Scientist: What surface does this nanobody cover on its target, the phosphocarrier protein HPr from Bacillota?

The target sequence is: MTQRTVTIKTSLDARQAAYFVQTASKFNSEIQVSVEDKKINAKSIMGTIALNMKEGQTATIFADGADEALAVEELAAVLC

The starting nanobody is: EVQLVESGGGLVQAGGSLRLSCVASGITLGNGLLAWYRQPPGNERDWVATIQGSETLYADSVKGRFTVSRDNAKNTLYLQMNSLEPEDTATYYCWDYRYDIWGQGTLVTVSS

The predicted pose of the binder on its target:
Amino acid sequence: MTQRTVTIKTSLDARQAAYFVQTASKFNSEIQVSVEDKKINAKSIMGTIALNMKEGQTATIFADGADEALAVEELAAVLC
Amino acid sequence: EVQLVESGGGLVQAGGSLRLSCVASGITLGNGLLAWYRQPPGNERDWVATIQGSETLYADSVKGRFTVSRDNAKNTLYLQMNSLEPEDTATYYCWDYRYDIWGQGTLVTVSS
Repeated sequence: MTQRTVTIKTSLDARQAAYFVQTASKFNSEIQVSVEDKKINAKSIMGTIALNMKEGQTATIFADGADEALAVEELAAVLC
Repeated sequence: EVQLVESGGGLVQAGGSLRLSCVASGITLGNGLLAWYRQPPGNERDWVATIQGSETLYADSVKGRFTVSRDNAKNTLYLQMNSLEPEDTATYYCWDYRYDIWGQGTLVTVSS
């Protein structure tokens, strides 16, 4: 399992949430994102929207699988 | 032409209720992912509620007061808003994930 914490650079609108989910879905790893103690499956568009990610918040990305290191790197890049 | 049209907004006193409607044309809502957002005066658009199939999620600020639902026979998404507070004053928008389209918005004003 690998994790990475980032500060969200730009509030995620619906289009950006969809892109985040599409990016997460490229990986075989199980992926979760946590913001303000809410933790959701990064491959779920409903969960990602419900995080309501805002500029300046801190997000932690968790990945567990063969491609976990690349997954956290790429998803961190989407958020910051 | 694909459109979402919100209606049901208006002026209401604190503690009151309103039901918003979002009617789709040119597309069928089906079991797809739909959401309500709101934009308070002078602020950015903020998430309110999401529905996909029978699953619903709500922002903490509206949980227990607002209910999102869908009537596929009428191709309409609803937002039932109860126990309204002045902080709920905003223009309310519906959004369709598949087509990335928004309605024009319907204004809700909650007076004390």

Colleague: It covers a largely helical patch. The target's A14, A18, I45, M46, I49 and A50 offer nonpolar surface, with R15, K38, N52 and K54 adding polar groups. Numbering is sequential along each chain, without an antibody scheme. Every structure and binding outcome here is a computational prediction, and none is measured.

Scientist: The first trial puts Y97F into the nanobody's CDR3. What happens?

Colleague: The model finds it less likely to bind than the starting design. Y97 lies against the target's A18 and I45, while the mutant cannot be placed reliably. Phenylalanine keeps the ring and drops the hydroxyl, which suggests that a polar group is useful here.

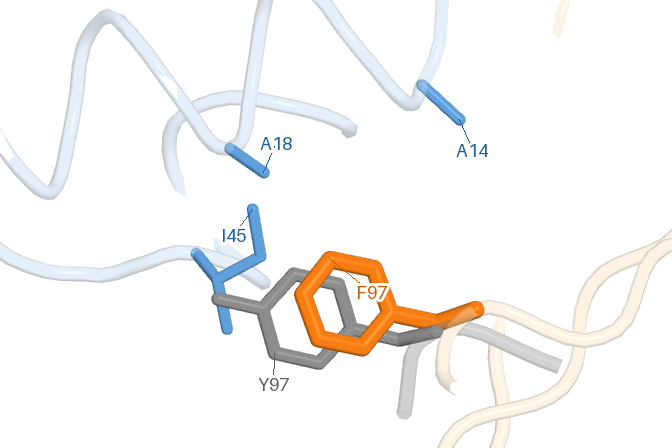
Y97F is shown near the target's A14, A18 and I45, with the old side chain gray, the new one orange and target residues blue. Each close-up shows one of several predicted models, with close polar atoms joined by dashes; only those that persist from model to model count as bonds in the text.

Scientist: What about D100A, in the same loop?

Colleague: That is also less likely to bind, by the model. D100 rests against the target's R15 and forms a salt bridge with it. Alanine offers neither charge nor side-chain hydrogen bonding, and the mutant's position is uncertain. A polar side chain may suit the arginine's surroundings better.

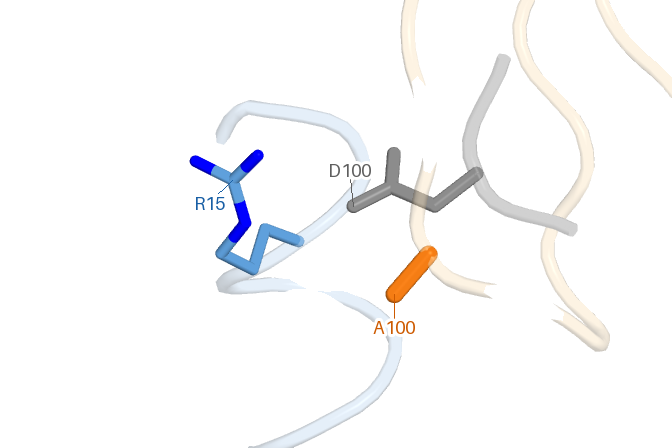
D100A is shown with the target's R15.

Scientist: And L33W, in CDR1?

Colleague: The predicted chance of binding falls. Leucine meets the target's I45 and M46, a natural pairing of nonpolar side chains. With tryptophan no dependable complex emerges, perhaps because its broad, rigid ring does not fit the same space.

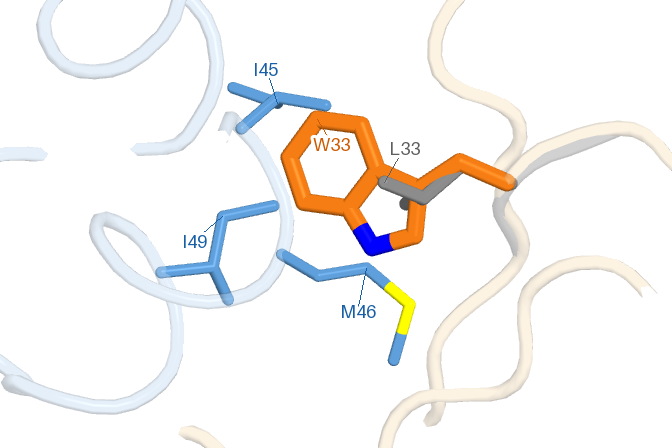
L33W, laid onto the earlier design's pose, is shown with the target's I45, M46 and I49.

Scientist: How does W95L in CDR3 fare?

Colleague: Binding becomes less likely in the model. W95 spans the target's A14 and I49. The leucine variant has no trustworthy placement, but I would infer that a smaller side chain covers this nonpolar surface less well.

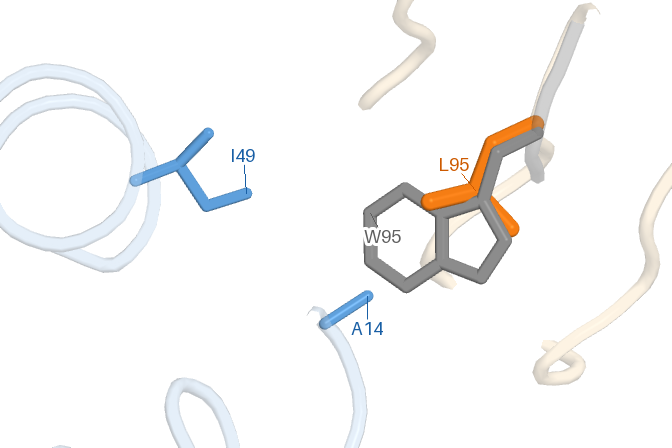
W95L, laid onto the earlier design's pose, is shown with the target's A14 and I49.

Scientist: What does T56Q do in CDR2?

Colleague: It leaves the predicted likelihood of binding about the same. Neither threonine nor glutamine makes lasting contact with the target. The starting sequence remains our working design, the one each trial builds on and is compared with.

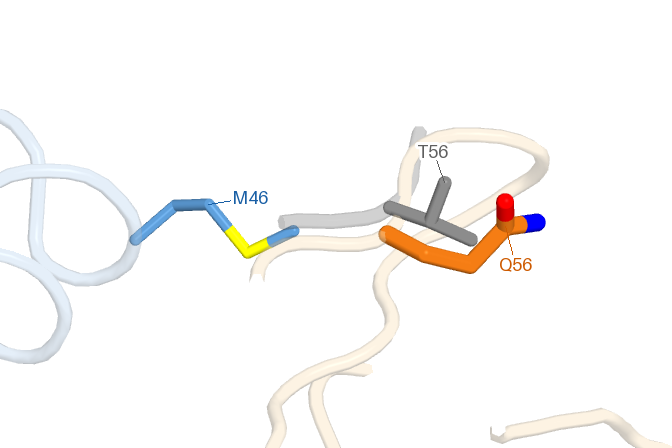
T56Q is shown with the target's M46.

Scientist: And T50S, also in CDR2?

Colleague: This one is more likely to bind, by the model, and becomes the working design. Serine lacks threonine's methyl group but still touches the target's M46. Elsewhere, the backbone of the nanobody's R45 gains a hydrogen bond to the target's K54, while the nanobody's D46 loses one to the target's N52. The smaller residue may let the surfaces settle differently, though these contacts don't establish the cause.

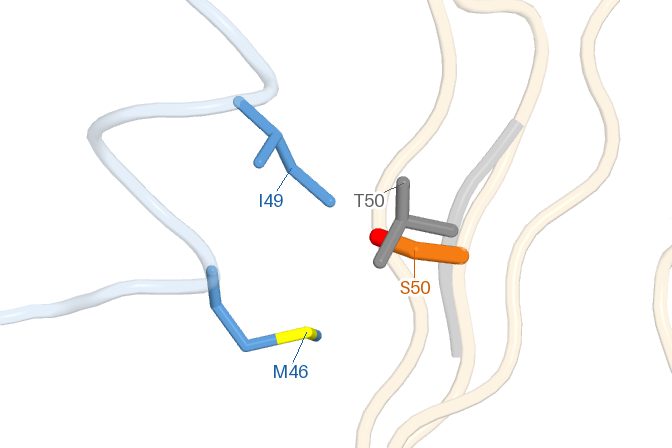
T50S is shown with the target's M46 and I49.

Scientist: With that serine in place, what comes of Y97H?

Colleague: The model makes it far less likely to bind. Tyrosine contacts the target's A18 and I45, and the histidine variant finds no clear position. Its smaller ring may fit poorly in this version of the interface, but the contacts cannot tell us.

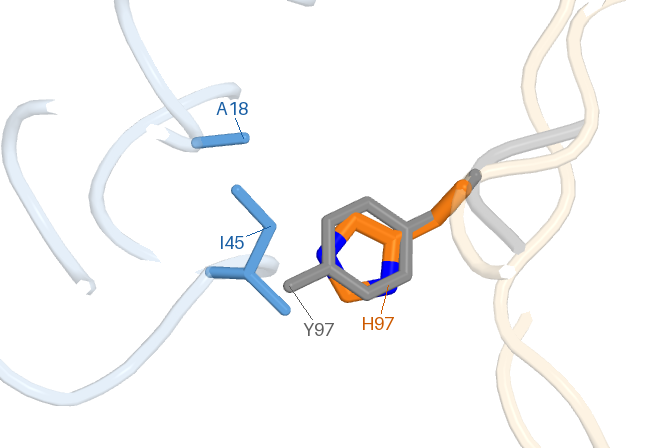
Y97H is shown with the target's A18 and I45.

Scientist: How about I51F and L57F in CDR2, together with W95V?

Colleague: Predicted binding is much less likely. In the working design, I51 only grazes the target's M46, L57 lies against it, and W95 covers the target's A14. The variant cannot be placed with confidence. The new rings could crowd the methionine, and shrinking W95 echoes W95L, but no single mutation can be blamed.

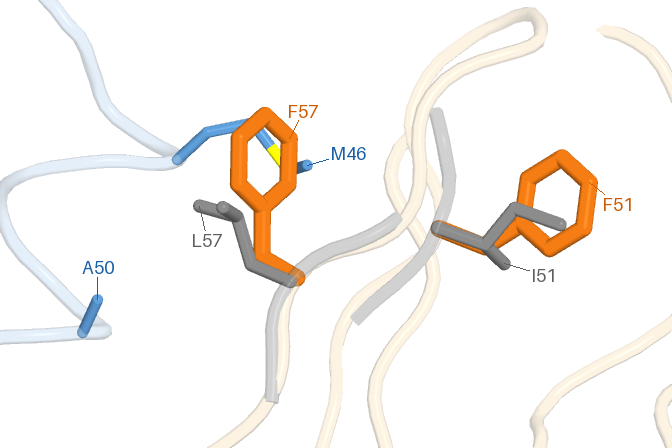
L57F and I51F, laid onto the earlier design's pose, are shown with the target's M46 and A50.

Scientist: What if CDR2 takes Q52V, E55Y and L57Y?

Colleague: The chance of binding drops steeply in the model. All the original side chains touch the target's M46, and the variant yields no reliable arrangement. Swapping these mostly polar, flexible residues for a branched one and aromatic rings may leave the loop less able to fit around the methionine.

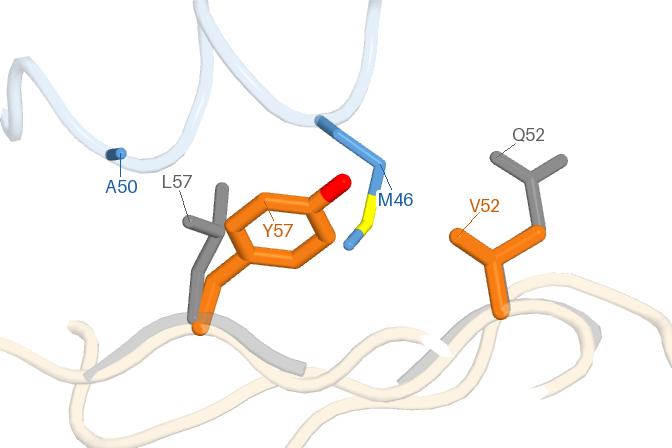
L57Y and Q52V, laid onto the earlier design's pose, are shown with the target's M46 and A50.

Scientist: And L33M with Y97F and D100I?

Colleague: That combination is far less likely to bind, according to the model. L33 meets the target's I45 and M46, Y97 meets its A18 and I45, and D100 pairs with its R15. The new contacts are uncertain. As in the earlier single mutations, positions 97 and 100 lose polar groups, which may contribute. The effect of L33M alone is unknown.

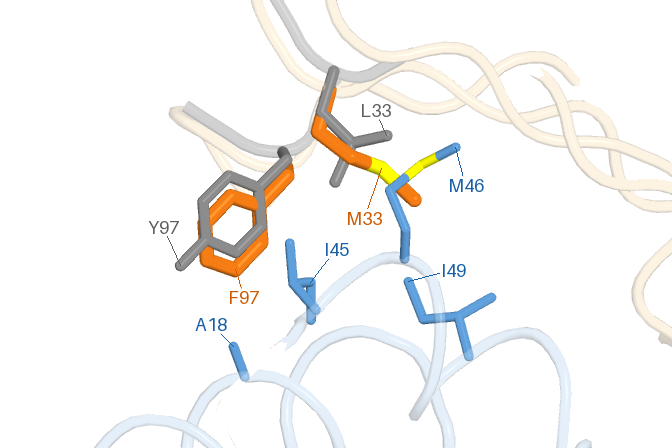
L33M and Y97F are shown with the target's A18, I45, M46 and I49.

Scientist: What do Q52E, L57Q and D100Q do together?

Colleague: They make the nanobody far more likely to bind, by the model, and all enter the working design. Q57 keeps leucine's contact with the target's M46. Position 52 goes from resting on that methionine to just brushing it and I45. Q100 gives up the salt bridge and only skims the target's R15, A18 and Q22, while the nanobody's W95 gains contact with A18.

Scientist: Do those contacts explain it?

Colleague: Not really. The nanobody also loses the hydrogen bonds from its E44 to the target's S11 and from its R45 backbone to the target's K54, along with the salt bridge from its D60 to the target's K38. Flexible polar side chains may suit these positions, but the credit belongs to the set. It does show that the salt bridge to R15 is dispensable in this design.

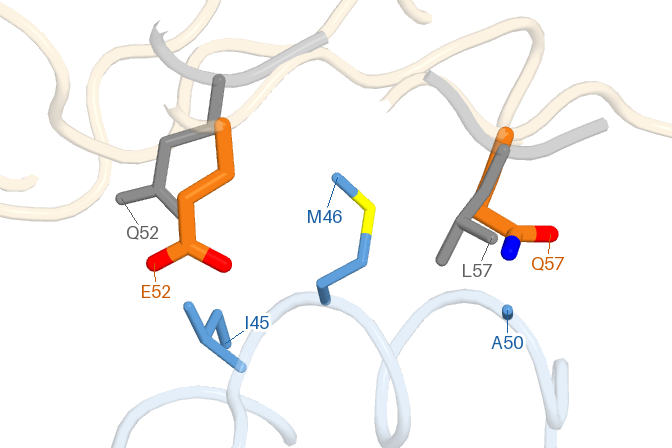
L57Q and Q52E are shown with the target's I45, M46 and A50.

Scientist: What does Y97H do on this background?

Colleague: Here the model finds it more likely to bind, so it is carried forward. Histidine keeps tyrosine's contacts with the target's A18 and I45. In the nanobody's framework, Y37 now touches the target's D13 and hydrogen-bonds to the backbone of its A14, and E44 regains its bond to the target's S11. W95 loses touch with A18. Since this same mutation was strongly unfavorable earlier, its effect appears to depend on the changes at 52, 57 and 100, perhaps through a shift in how the nanobody sits.

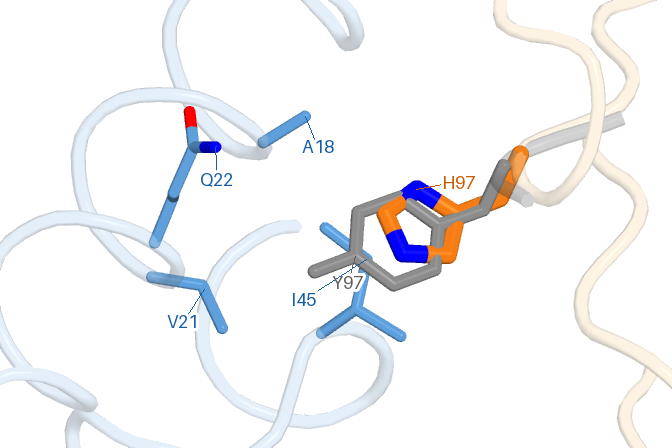
Y97H is shown with the target's A18, V21, Q22 and I45.

Scientist: How about N31D and L34H in CDR1, plus R98E in CDR3?

Colleague: The variant is about as likely to bind as the working design, by the model, and is not kept. None of these positions touches the target consistently, before or after, which probably explains why the added negative charge matters so little.

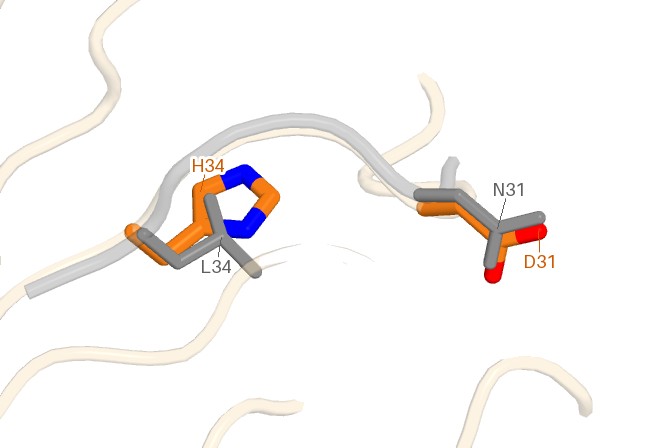
N31D and L34H are shown, with no target residue close enough to be drawn.

Scientist: And S54G, in the nanobody's CDR2?

Colleague: The prediction hardly moves, so serine stays. Neither residue has a stable contact with the target, and glycine's extra backbone freedom brings no evident benefit.

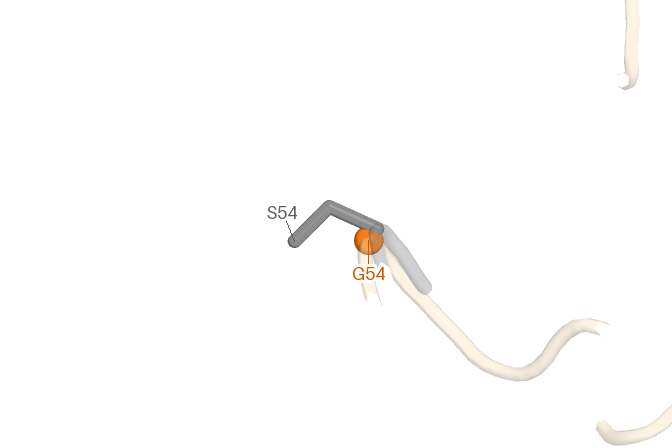
S54G is shown, with no target residue close enough to be drawn.

Scientist: What is the result of Q100Y?

Colleague: It is much less likely to bind in the model. Q100 now hydrogen-bonds to the target's R15 through its own backbone, whereas the tyrosine variant has no dependable placement. Tyrosine has the same backbone atoms, so I suspect its bulky ring disturbs how the loop approaches the target.

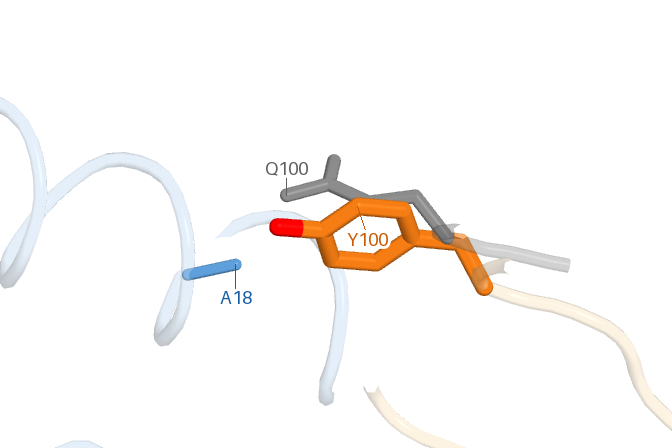
Q100Y is shown with the target's A18.

Scientist: What about R98E by itself?

Colleague: Predicted binding is essentially unchanged, and the working design keeps arginine. Neither side chain engages the target steadily, consistent with a charge reversal having so little effect.

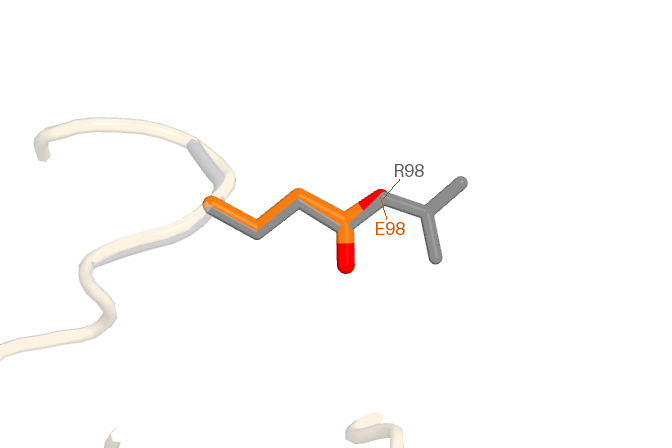
R98E is shown, with no target residue close enough to be drawn.

Scientist: And H97I?

Colleague: By the model, binding becomes far less likely. Histidine sits against the target's A18 and I45, and the isoleucine variant cannot be positioned reliably. Those neighbors are nonpolar, yet a purely nonpolar replacement fares poorly, as phenylalanine did. A flat ring with a polar group may be the better match.

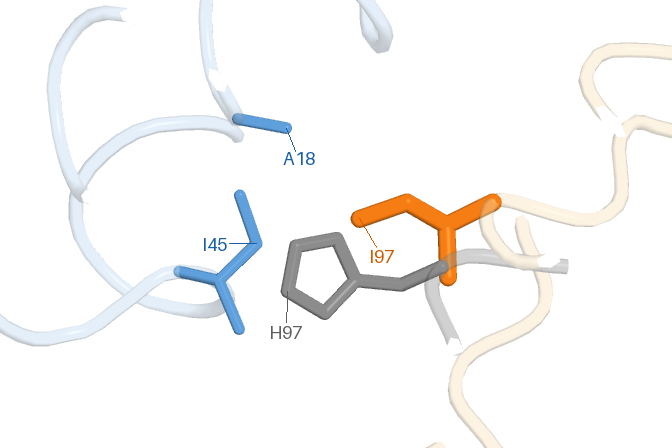
H97I is shown with the target's A18 and I45.

Scientist: Which design comes out best overall?

Colleague: The one carrying T50S, Q52E, L57Q, Y97H and D100Q. The model places it confidently and finds it far more likely to bind than the starting nanobody.

Its sequence is: EVQLVESGGGLVQAGGSLRLSCVASGITLGNGLLAWYRQPPGNERDWVASIEGSETQYADSVKGRFTVSRDNAKNTLYLQMNSLEPEDTATYYCWDHRYQIWGQGTLVTVSS

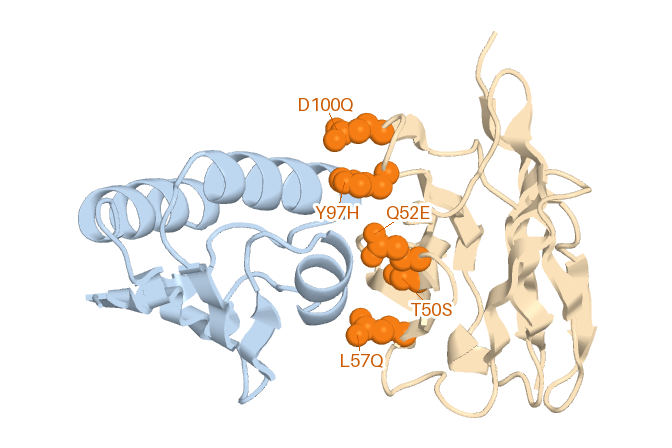
The whole final complex shows the target in pale blue and the nanobody in pale orange, with side chains that differ from the start as orange spheres.

Scientist: So what does this target want from a binder?

Colleague: The predictions favor a closely fitted nonpolar center. The nanobody's L33 meets the target's I45, M46 and I49, W47 covers its I49, A50 and N52, and W95 and W102 gather around its A14. Beside the target's M46, they favor a small serine at nanobody position 50, with glutamate at 52 and glutamine at 57, a pair supported only in combination with Q100. Position 97 seems to want a ring with a polar group, histidine being preferred only once that trio is present. At 100, a modestly sized polar residue suits the approach to the target's R15.

The framework supplies polar contacts around the edge. The nanobody's Y37 bonds to the backbone of the target's A14, its E44 and D46 bond to the target's S11 and N52 respectively, and both acids form salt bridges with the target's K54. No trial mutates these residues, W47 or W102, so their roles rest on the modelled structure alone.

The changes tried at nanobody positions 31, 34, 54, 56 and 98 make little difference. The predictions argue against tryptophan at 33, a smaller residue at 95, purely nonpolar side chains at 97, alanine or tyrosine at 100, and combinations that add aromatic bulk around the target's M46.